Nanobody designs against an Elusimicrobiota nucleotidyltransferase

The target is a nucleotidyltransferase, or possibly one domain of it, from an unclassified Elusimicrobiota organism.

Target sequence: MDRLKIRLEESKKACKTFLDALNVKDPTTLERDGTIQRFEYTFETVWKTVQLYLTEVESLPANSPKGVFRALGESGILSASETIQALAMADDRNRTVHTYIEAVAAQIYSQLKEYSVLLSEIIRRISKKSSKV

Starting nanobody, numbered sequentially along the chain: QVQLQESGGGLVQAGGSLRLSCAASGTTLKFKRVGWYRQAPGKEREFVAAISYFGGTDYADSVKGRFTISRDNAKNTVYLQMNSLKPEDTAVYYCAVLDLLSDGPGDVLYWGQGTQVTVSS

Computed backbone of the complex, before any changes:
């Protein structure tokens, strides 16, 4: 429980920095690339926190980003539409290795506001459920 | 500048219905968690309902089954449908934009000005 508490706090901090980066209007290419990098970090932090939550609170092992999001969907923490979006988010996380291509970077960036909201909601919901232990 | 404009309040008899609206300017509500709070005279402001980006809803126990929160992103507006109204529902109702990472009245980012709802017996 202390380990999960620490990971939840790390995830909240990551989500906050990602949300702050998305408040920059008309970002430069450098600001956009930095925001994509914050997406990458936040995504990794959150899905590993969810993995720990599933293991410790739900006793549901999951070994991949898509695995943890499907498990959240099956547990009712994510709706069906939220699960579909989380799986699409995982695909875009994998595509960030191609953001040296302008069209790919622009397409991924256009989704980041939605992904920031989804990652934040996931952390809020599992944090709330963890405090009921 | 972010502004939240509530409307639809008024006087209604017990058992009646009202629909409150909250229209936003200076920001889009699409990606926001939006809620309603209420404050009766001499009491603290209390949570009523919230709706998240993907349509997930939360309700206070005292209103569950009677109130329905919804959103229309095209109109940048959130609604509270209030059915089976009781005199204890009398309060000023406030629209609020909520912090995405926490759930308390201290975590409200923006408040509306409020609209009075009065339920007579």
């Amino acid at each position: 429980m202390d380990r999960l508490k620490i990971r939840l706090e790390e995830s909240k901090k990551a989500c906050k920095t990602f949300l702050d980066a998305l408040n920059v209007k008309d970002p430069t290419t450098l600001e956009r690339d930095g925001t994509i990098q914050r997406f990458e970090y936040t995504f990794e932090t959150v899905w590993k926190t969810v993995q720990l939550y599933l293991t410790e609170v739900e006793s549901l092992p999951a070994n991949s980003p898509k695995g943890v999001f499907r498990a959240l969907g099956e547990s009712g923490i994510l709706s069906a539409s939220e699960t579909i979006q989380a799986l699409a988010m995982a695909d875009d996380r994998n595509r960030t290795v191609h953001t040296y291509i302008e069209a790919v970077a622009a397409q991924i960036y256009s989704q980041l506001k939605e992904y920031s909201v989804l990652l934040s909601e996931i952390i809020r919901r599992i944090s709330k459920k963890s405090s009921k232990v | 500048q972010v502004q939240l404009q509530e409307s639809g309040g008024g006087l209604v008899q017990a058992g009646g219905s009202l629909r409150l609206s909250c229209a936003a300017s200076g920001t889009t509500l699409k990606f926001k968690r939006v809620g309603w709070y209420r404050q009766a005279p001499g009491k603290e402001r209390e949570f009523v309902a919230a709706i998240s980006y993907f349509g997930g809803t939360d309700y206070a126990d005292s209103v569950k089954g009677r109130f329905t929160i919804s959103r229309d992103n095209a109109k940048n507006t959130v609604y509270l449908q209030m059915n089976s109204l009781k005199p204890e529902d009398t309060a000023v109702y406030y629209c609020a934009v909520l912090d995405l990472l926490s759930d308390g009245p201290g975590d409200v980012l923006y408040w509306g000005q409020g609209t009075q709802v009065t339920v007579s017996s």

All structures and changes in binding described here are computational predictions, and none has been observed in an experiment.

The first design makes the swap F31Y in CDR1 of the starting nanobody, which serves as the baseline. Phe31 rests against Lys113, Glu114 and Val117 on a target helix. The modelled interaction is essentially unchanged, so Phe31 stays. Tyrosine still reaches Lys113 and Val117, although the contact with Glu114 lapses, as does one between binder Phe54 and target Gln85. The aromatic ring probably does most of the work, with the hydroxyl adding nothing useful.

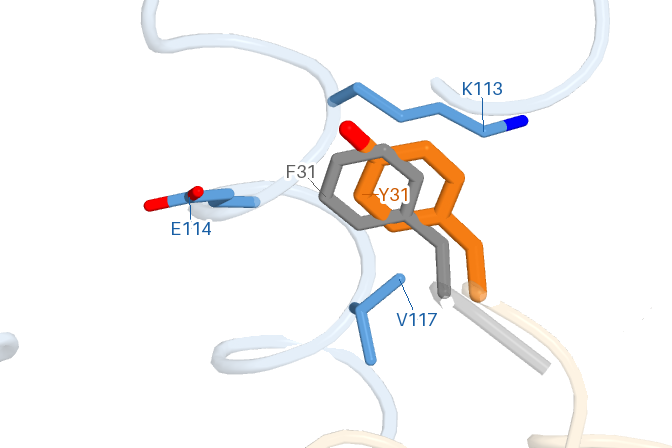
F31Y beside target Lys113, Glu114 and Val117, with the old side chain in gray, the new one in orange and target residues in blue. Throughout, dashed lines are the polar contacts of just the one model drawn; the text goes by what most predictions agree on, which may be fewer bonds.

F31R puts a flexible, positively charged side chain in place of the same ring, next to target Lys113, Glu114 and Val117. The modelled interaction gets much weaker, and the nanobody can no longer be placed reliably on the target. Arginine could in principle pair with Glu114, but it likely covers Val117 poorly and brings its charge close to that of Lys113.

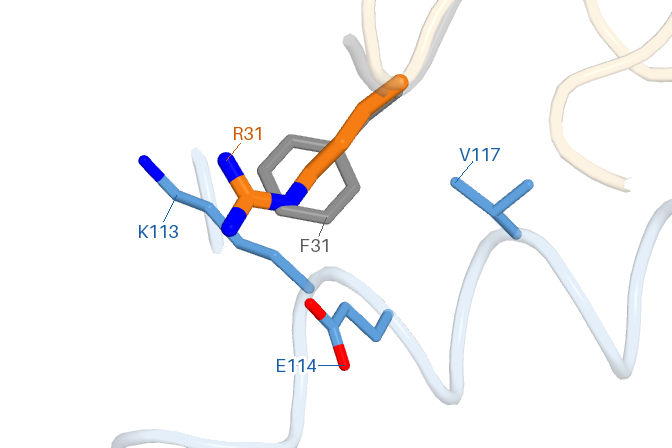
F31R with target Lys113, Glu114 and Val117.

F31Y/R33Q combines the tyrosine with a second CDR1 swap. Binder Arg33 lies against target Arg124, even though both are positive. This design has a far weaker modelled interaction and no dependable binding position. Since F31Y alone is tolerated, R33Q is the likely cause. Arg33 seems to provide something that outweighs the repulsion, perhaps the stacking that can occur between flat guanidinium groups.

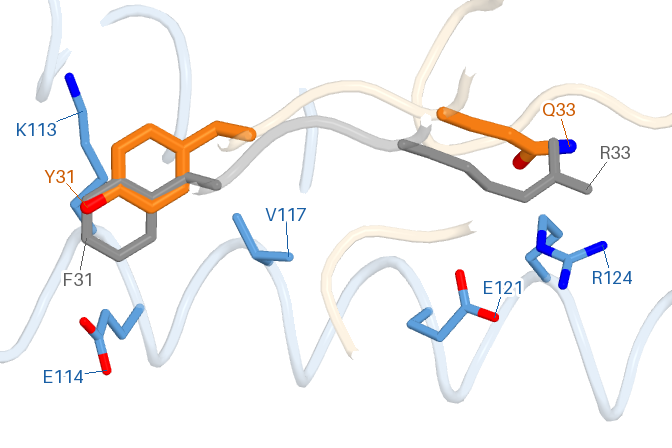
F31Y/R33Q with target Lys113, Glu114, Val117, Glu121 and Arg124.

Y53K/L100R introduces positive charges into CDR2 and CDR3. Tyr53 hydrogen-bonds to target Glu114 and leans on Val117, while Leu100 touches target Leu19, Val117 and Ser120. The modelled interaction weakens sharply, leaving the arrangement of the complex uncertain. Both swaps put a charge where a largely nonpolar side chain covers Val117, which is plausibly costly, but their effects cannot be separated.

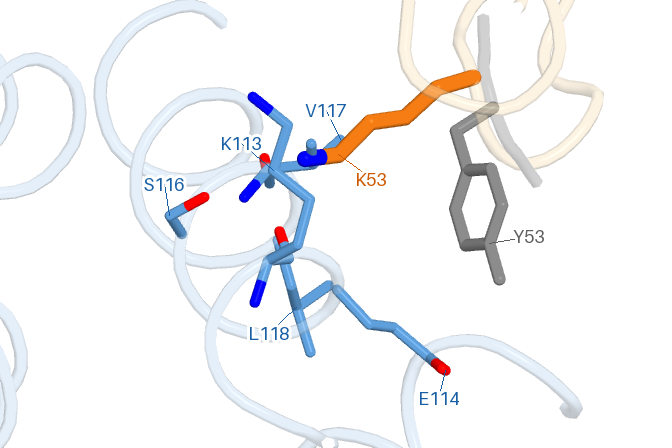
Y53K, laid onto the baseline's pose, with target Lys113, Glu114, Ser116, Val117 and Leu118.

F31H tries a smaller, more polar ring where Phe31 meets target Lys113, Glu114 and Val117. The modelled interaction gets weaker. Histidine keeps Lys113 and Val117 and lets go of Glu114, but so does the tolerated tyrosine, so the contacts alone do not explain the drop. The site probably prefers a larger, more hydrophobic ring.

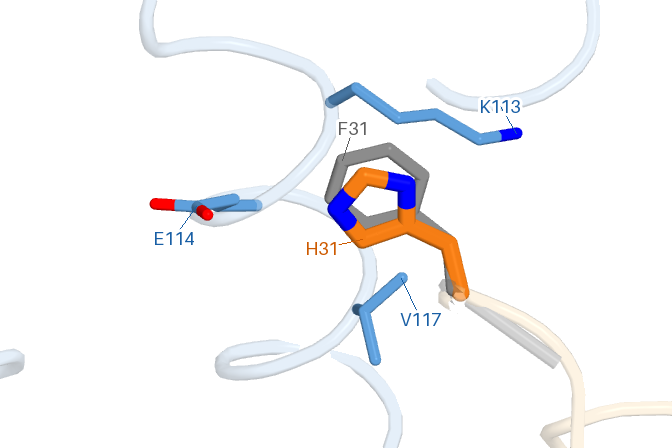
F31H with target Lys113, Glu114 and Val117.

L29F/L109E changes a leucine in CDR1 and another in CDR3, neither of which is in steady contact with the target. The modelled interaction gets stronger, and the design becomes the baseline, with both swaps carried forward. The new residues make no lasting contact either, so the gain has no direct explanation at the interface. An effect on loop shape is possible, and neither swap can be credited alone.

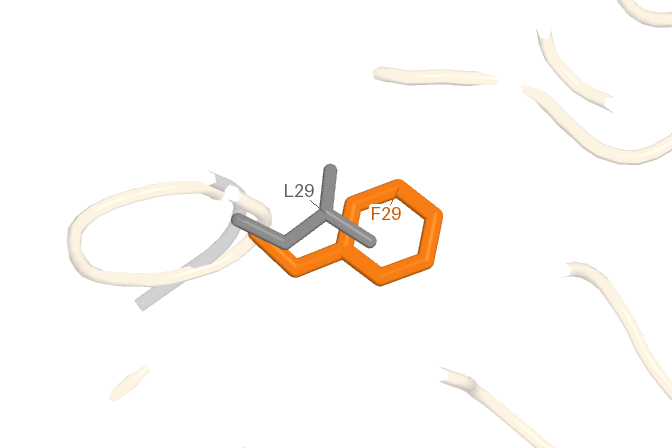
L29F, with no target residue close enough to be drawn.

F31I/L100S replaces the ring beside target Lys113, Glu114 and Val117 with a branched aliphatic side chain. It also shortens Leu100, which in this baseline touches target Leu19 and Val117. The result is a much weaker modelled interaction, with no trustworthy placement of the nanobody. Isoleucine lacks a flat face and serine offers little nonpolar surface, so either or both may leave Val117 poorly covered.

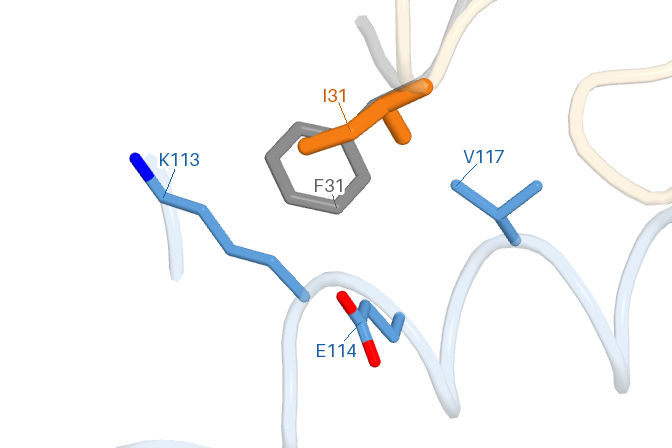
F31I with target Lys113, Glu114 and Val117.

D103G removes the CDR3 side chain that forms a salt bridge with target Arg124. The modelled interaction weakens. Glycine has no lasting contact with the target, and the missing charge pair is the simplest explanation, though a more flexible loop could also contribute.

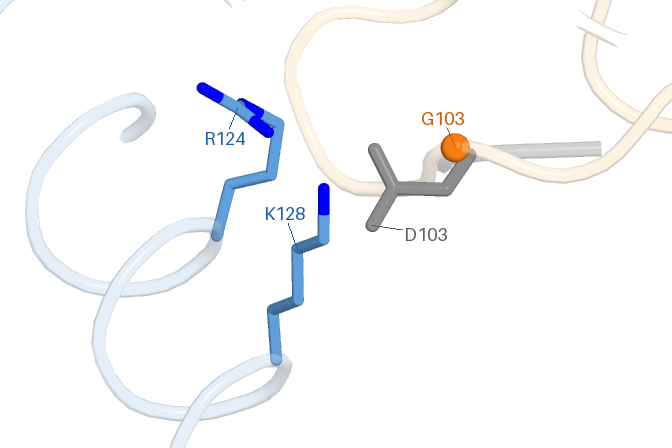
D103G with target Arg124 and Lys128.

R33L puts a neutral, hydrophobic residue where binder Arg33 lies alongside target Arg124. The modelled interaction becomes far weaker, and the predicted complex loses its defined arrangement. This single swap shows that Arg33 matters in the model despite its like-charged neighbour. Leucine, like glutamine, may lack the reach and flat charged tip that suit this spot. Attraction to nearby target Glu121 could also play a part, although no steady contact with it appears.

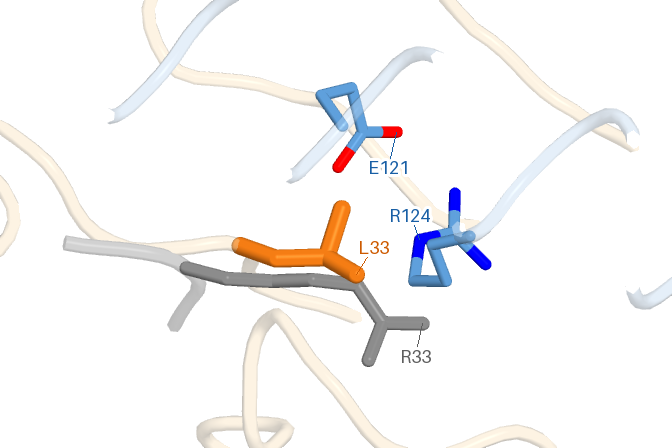
R33L with target Glu121 and Arg124.

F31I/L101P again replaces the ring next to target Lys113, Glu114 and Val117, this time alongside a swap in CDR3. There, Leu101 sits against target Cys15, Lys16 and Ser120. Once more the modelled interaction is much weaker, and where the nanobody sits is unclear. Proline shortens the side chain and constrains the backbone, which may distort the loop, but the loss could equally come from Ile31.

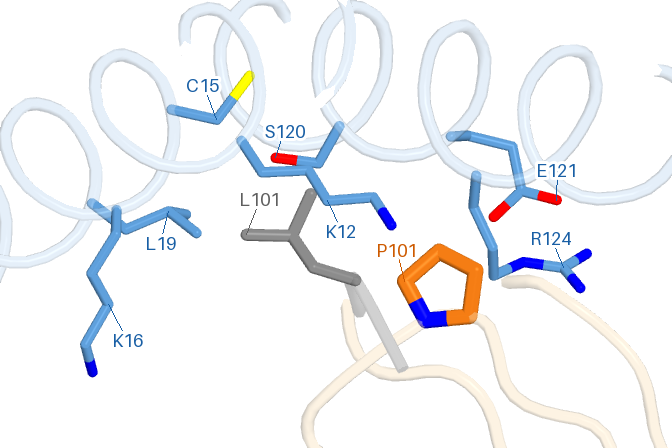
L101P, laid onto the baseline's pose, with target Lys12, Cys15, Lys16, Leu19, Ser120, Glu121 and Arg124.

L101E places a negative charge where Leu101 meets target Cys15, Lys16 and Ser120. A large weakening of the modelled interaction follows, and no reliable binding position emerges. The nearby lysines make an acid look reasonable on paper. However, leucine probably uses their hydrocarbon stems and Cys15 as a nonpolar surface, where a carboxylate would be costly to shield from water.

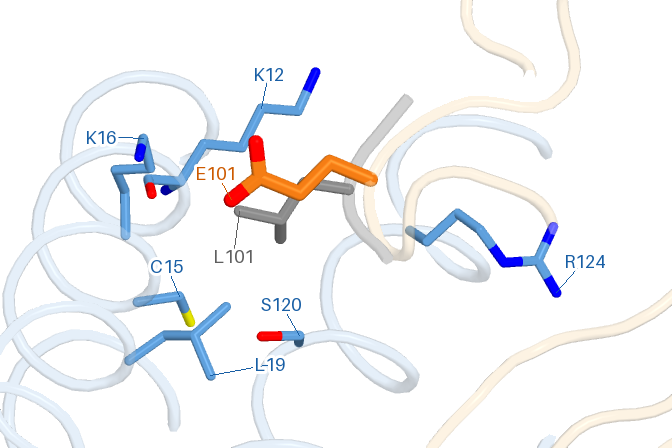
L101E with target Lys12, Cys15, Lys16, Leu19, Ser120 and Arg124.

Y53R exchanges the CDR2 tyrosine that hydrogen-bonds to target Glu114 and covers Val117. The modelled interaction gets far weaker, with the nanobody's position left unresolved. A possible salt bridge to Glu114 is apparently no substitute for a rigid ring that supplies both nonpolar contact and a well-placed hydroxyl.

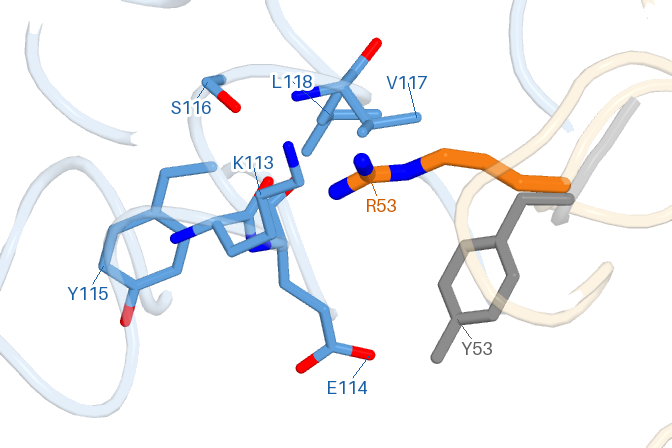
Y53R, laid onto the baseline's pose, with target Lys113, Glu114, Tyr115, Ser116, Val117 and Leu118.

G56Y adds a large side chain in CDR2, where Gly56 only grazes target Glu82 and Arg125. This strengthens the modelled interaction, and the design becomes the baseline, now carrying L29F/G56Y/L109E. Tyr56 lies against Arg125. An aromatic ring is a good partner for an arginine's stem and charged tip, so the gain likely comes from covering surface that glycine cannot reach.

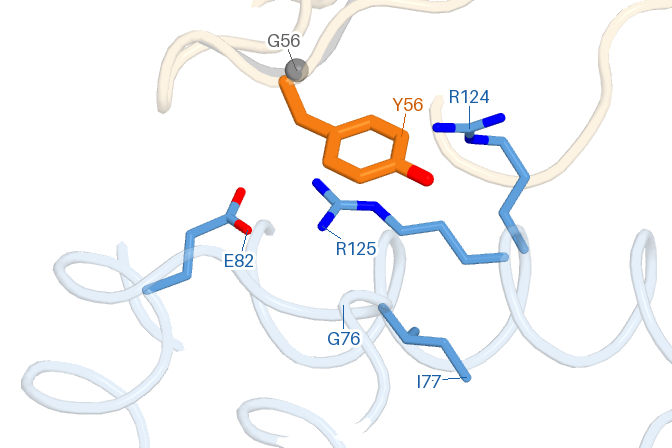
G56Y with target Gly76, Ile77, Glu82, Arg124 and Arg125.

L101Q tries a neutral polar residue at Leu101, which now touches target Lys12, Cys15 and Ser120. The modelled interaction is weaker. Glutamine forms a hydrogen bond to the backbone of Ser120 but gives up leucine's close packing. The new bond seems to repay only part of that loss, though the neutral amide is less disruptive than glutamate was.

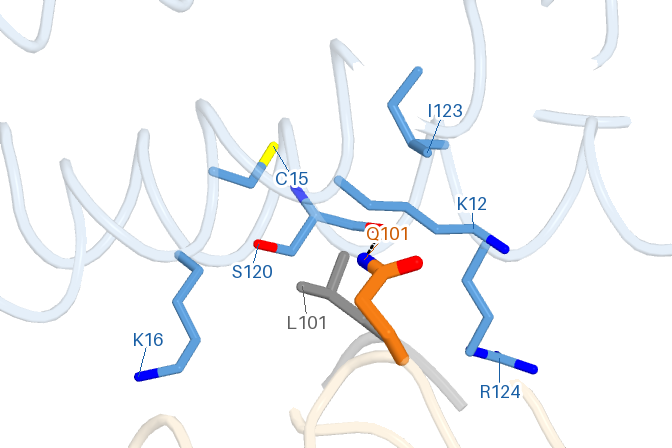
L101Q with target Lys12, Cys15, Lys16, Ser120, Ile123 and Arg124.

L101A trims the same leucine, beside target Lys12, Cys15 and Ser120, to a methyl group. Here the modelled interaction gets much weaker. Alanine makes no steady contact with the target. Together with the glutamate and glutamine results, this suggests that the position needs both length and nonpolar character.

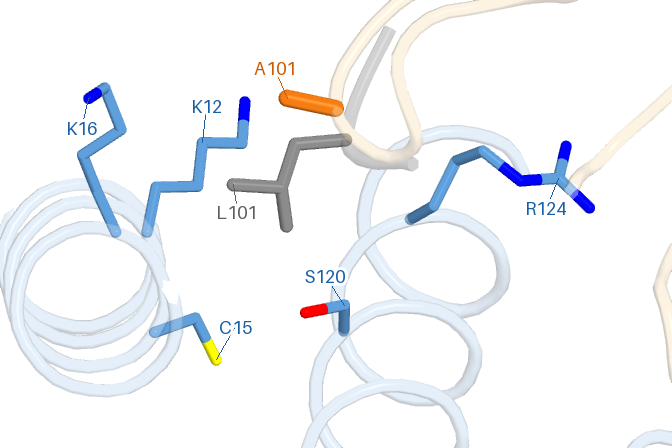
L101A with target Lys12, Cys15, Lys16, Ser120 and Arg124.

D58E/L100T lengthens Asp58, a CDR2 residue that forms salt bridges with target Arg124 and Lys128, and shortens Leu100, which touches target Leu19 and Val117. The modelled interaction weakens greatly. Glu58 keeps the salt bridges, whereas Thr100 holds Leu19 but loses Val117, and binder Leu101 slips away from target Lys12. That pattern points to poorer CDR3 packing, although a cost from the longer acid cannot be excluded.

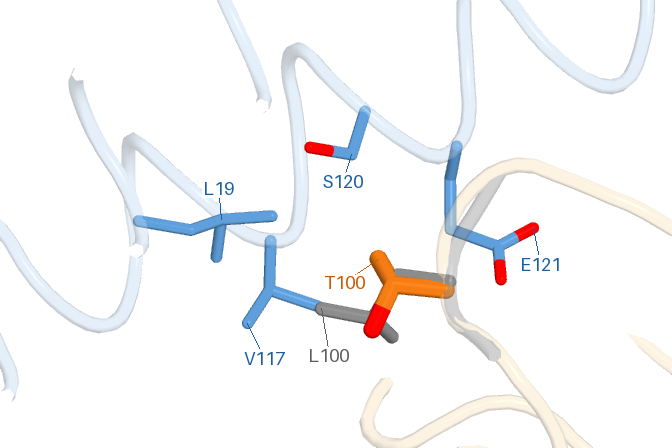
L100T with target Leu19, Val117, Ser120 and Glu121.

R33E/Y53D puts acids in place of Arg33, which lies against target Arg124, and Tyr53, which hydrogen-bonds to target Glu114 and touches Val117. The modelled interaction is far weaker, and the complex has no dependable arrangement. Glu33 might complement Arg124, but it would also be near target Glu121, while Asp53 removes the ring and faces the like charge of Glu114. Either swap could account for the loss.

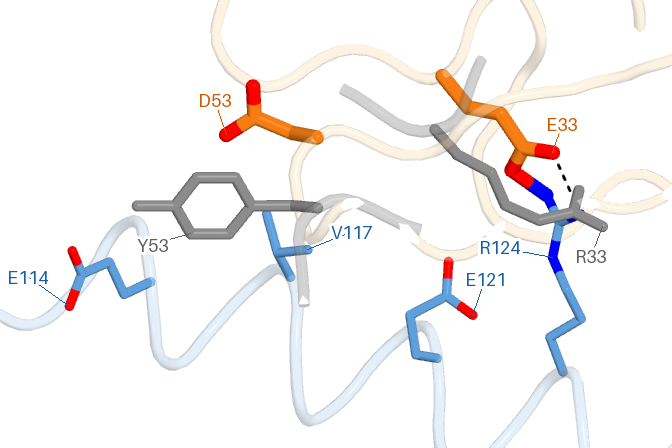
R33E/Y53D with target Glu114, Val117, Glu121 and Arg124.

The best design overall is L29F/G56Y/L109E. Its modelled interaction is much stronger than that of the starting nanobody, and its interface is predicted with moderate confidence.

Final nanobody sequence: QVQLQESGGGLVQAGGSLRLSCAASGTTFKFKRVGWYRQAPGKEREFVAAISYFGYTDYADSVKGRFTISRDNAKNTVYLQMNSLKPEDTAVYYCAVLDLLSDGPGDVEYWGQGTQVTVSS

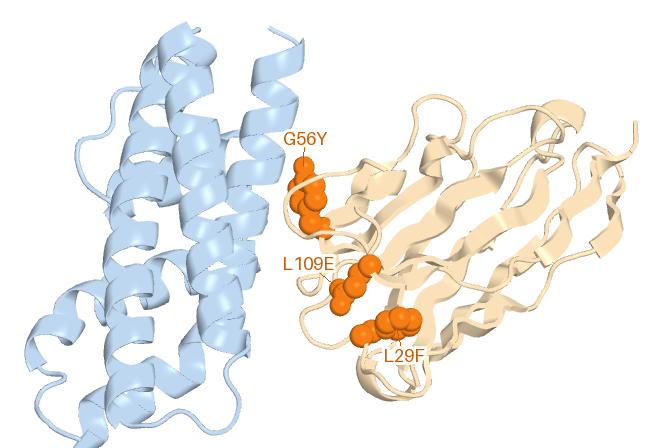
The whole final complex, with the target in pale blue, the nanobody in pale orange and the side chains that differ from the start as orange spheres.

For this target, the predictions favor a binder that covers the helical face around Val117 with large aromatic and aliphatic side chains. On the nanobody, that means phenylalanine or tyrosine at position 31, and tyrosine at 53, where it also hydrogen-bonds to target Glu114. Phe54, which is never varied, extends this cover to target Glu82 and Leu118. Leucine is preferred at 101, against target Lys12, Cys15 and Ser120, and probably at 100, against Leu19 and Val117, though that position is only changed alongside others.

Around the target's basic patch, the predictions favor tyrosine at binder position 56 against Arg125, aspartate at 103 paired with Arg124, and keeping Asp58 beside Arg124 and Lys128. Arg33 is worth retaining despite its charge, and Phe29 and Glu109 are best kept together, since they help as a pair without steady target contact. The swaps to avoid are those that shrink the nonpolar side chains at the interface or replace them with polar or charged ones, even when an opposite charge on the target lies close by.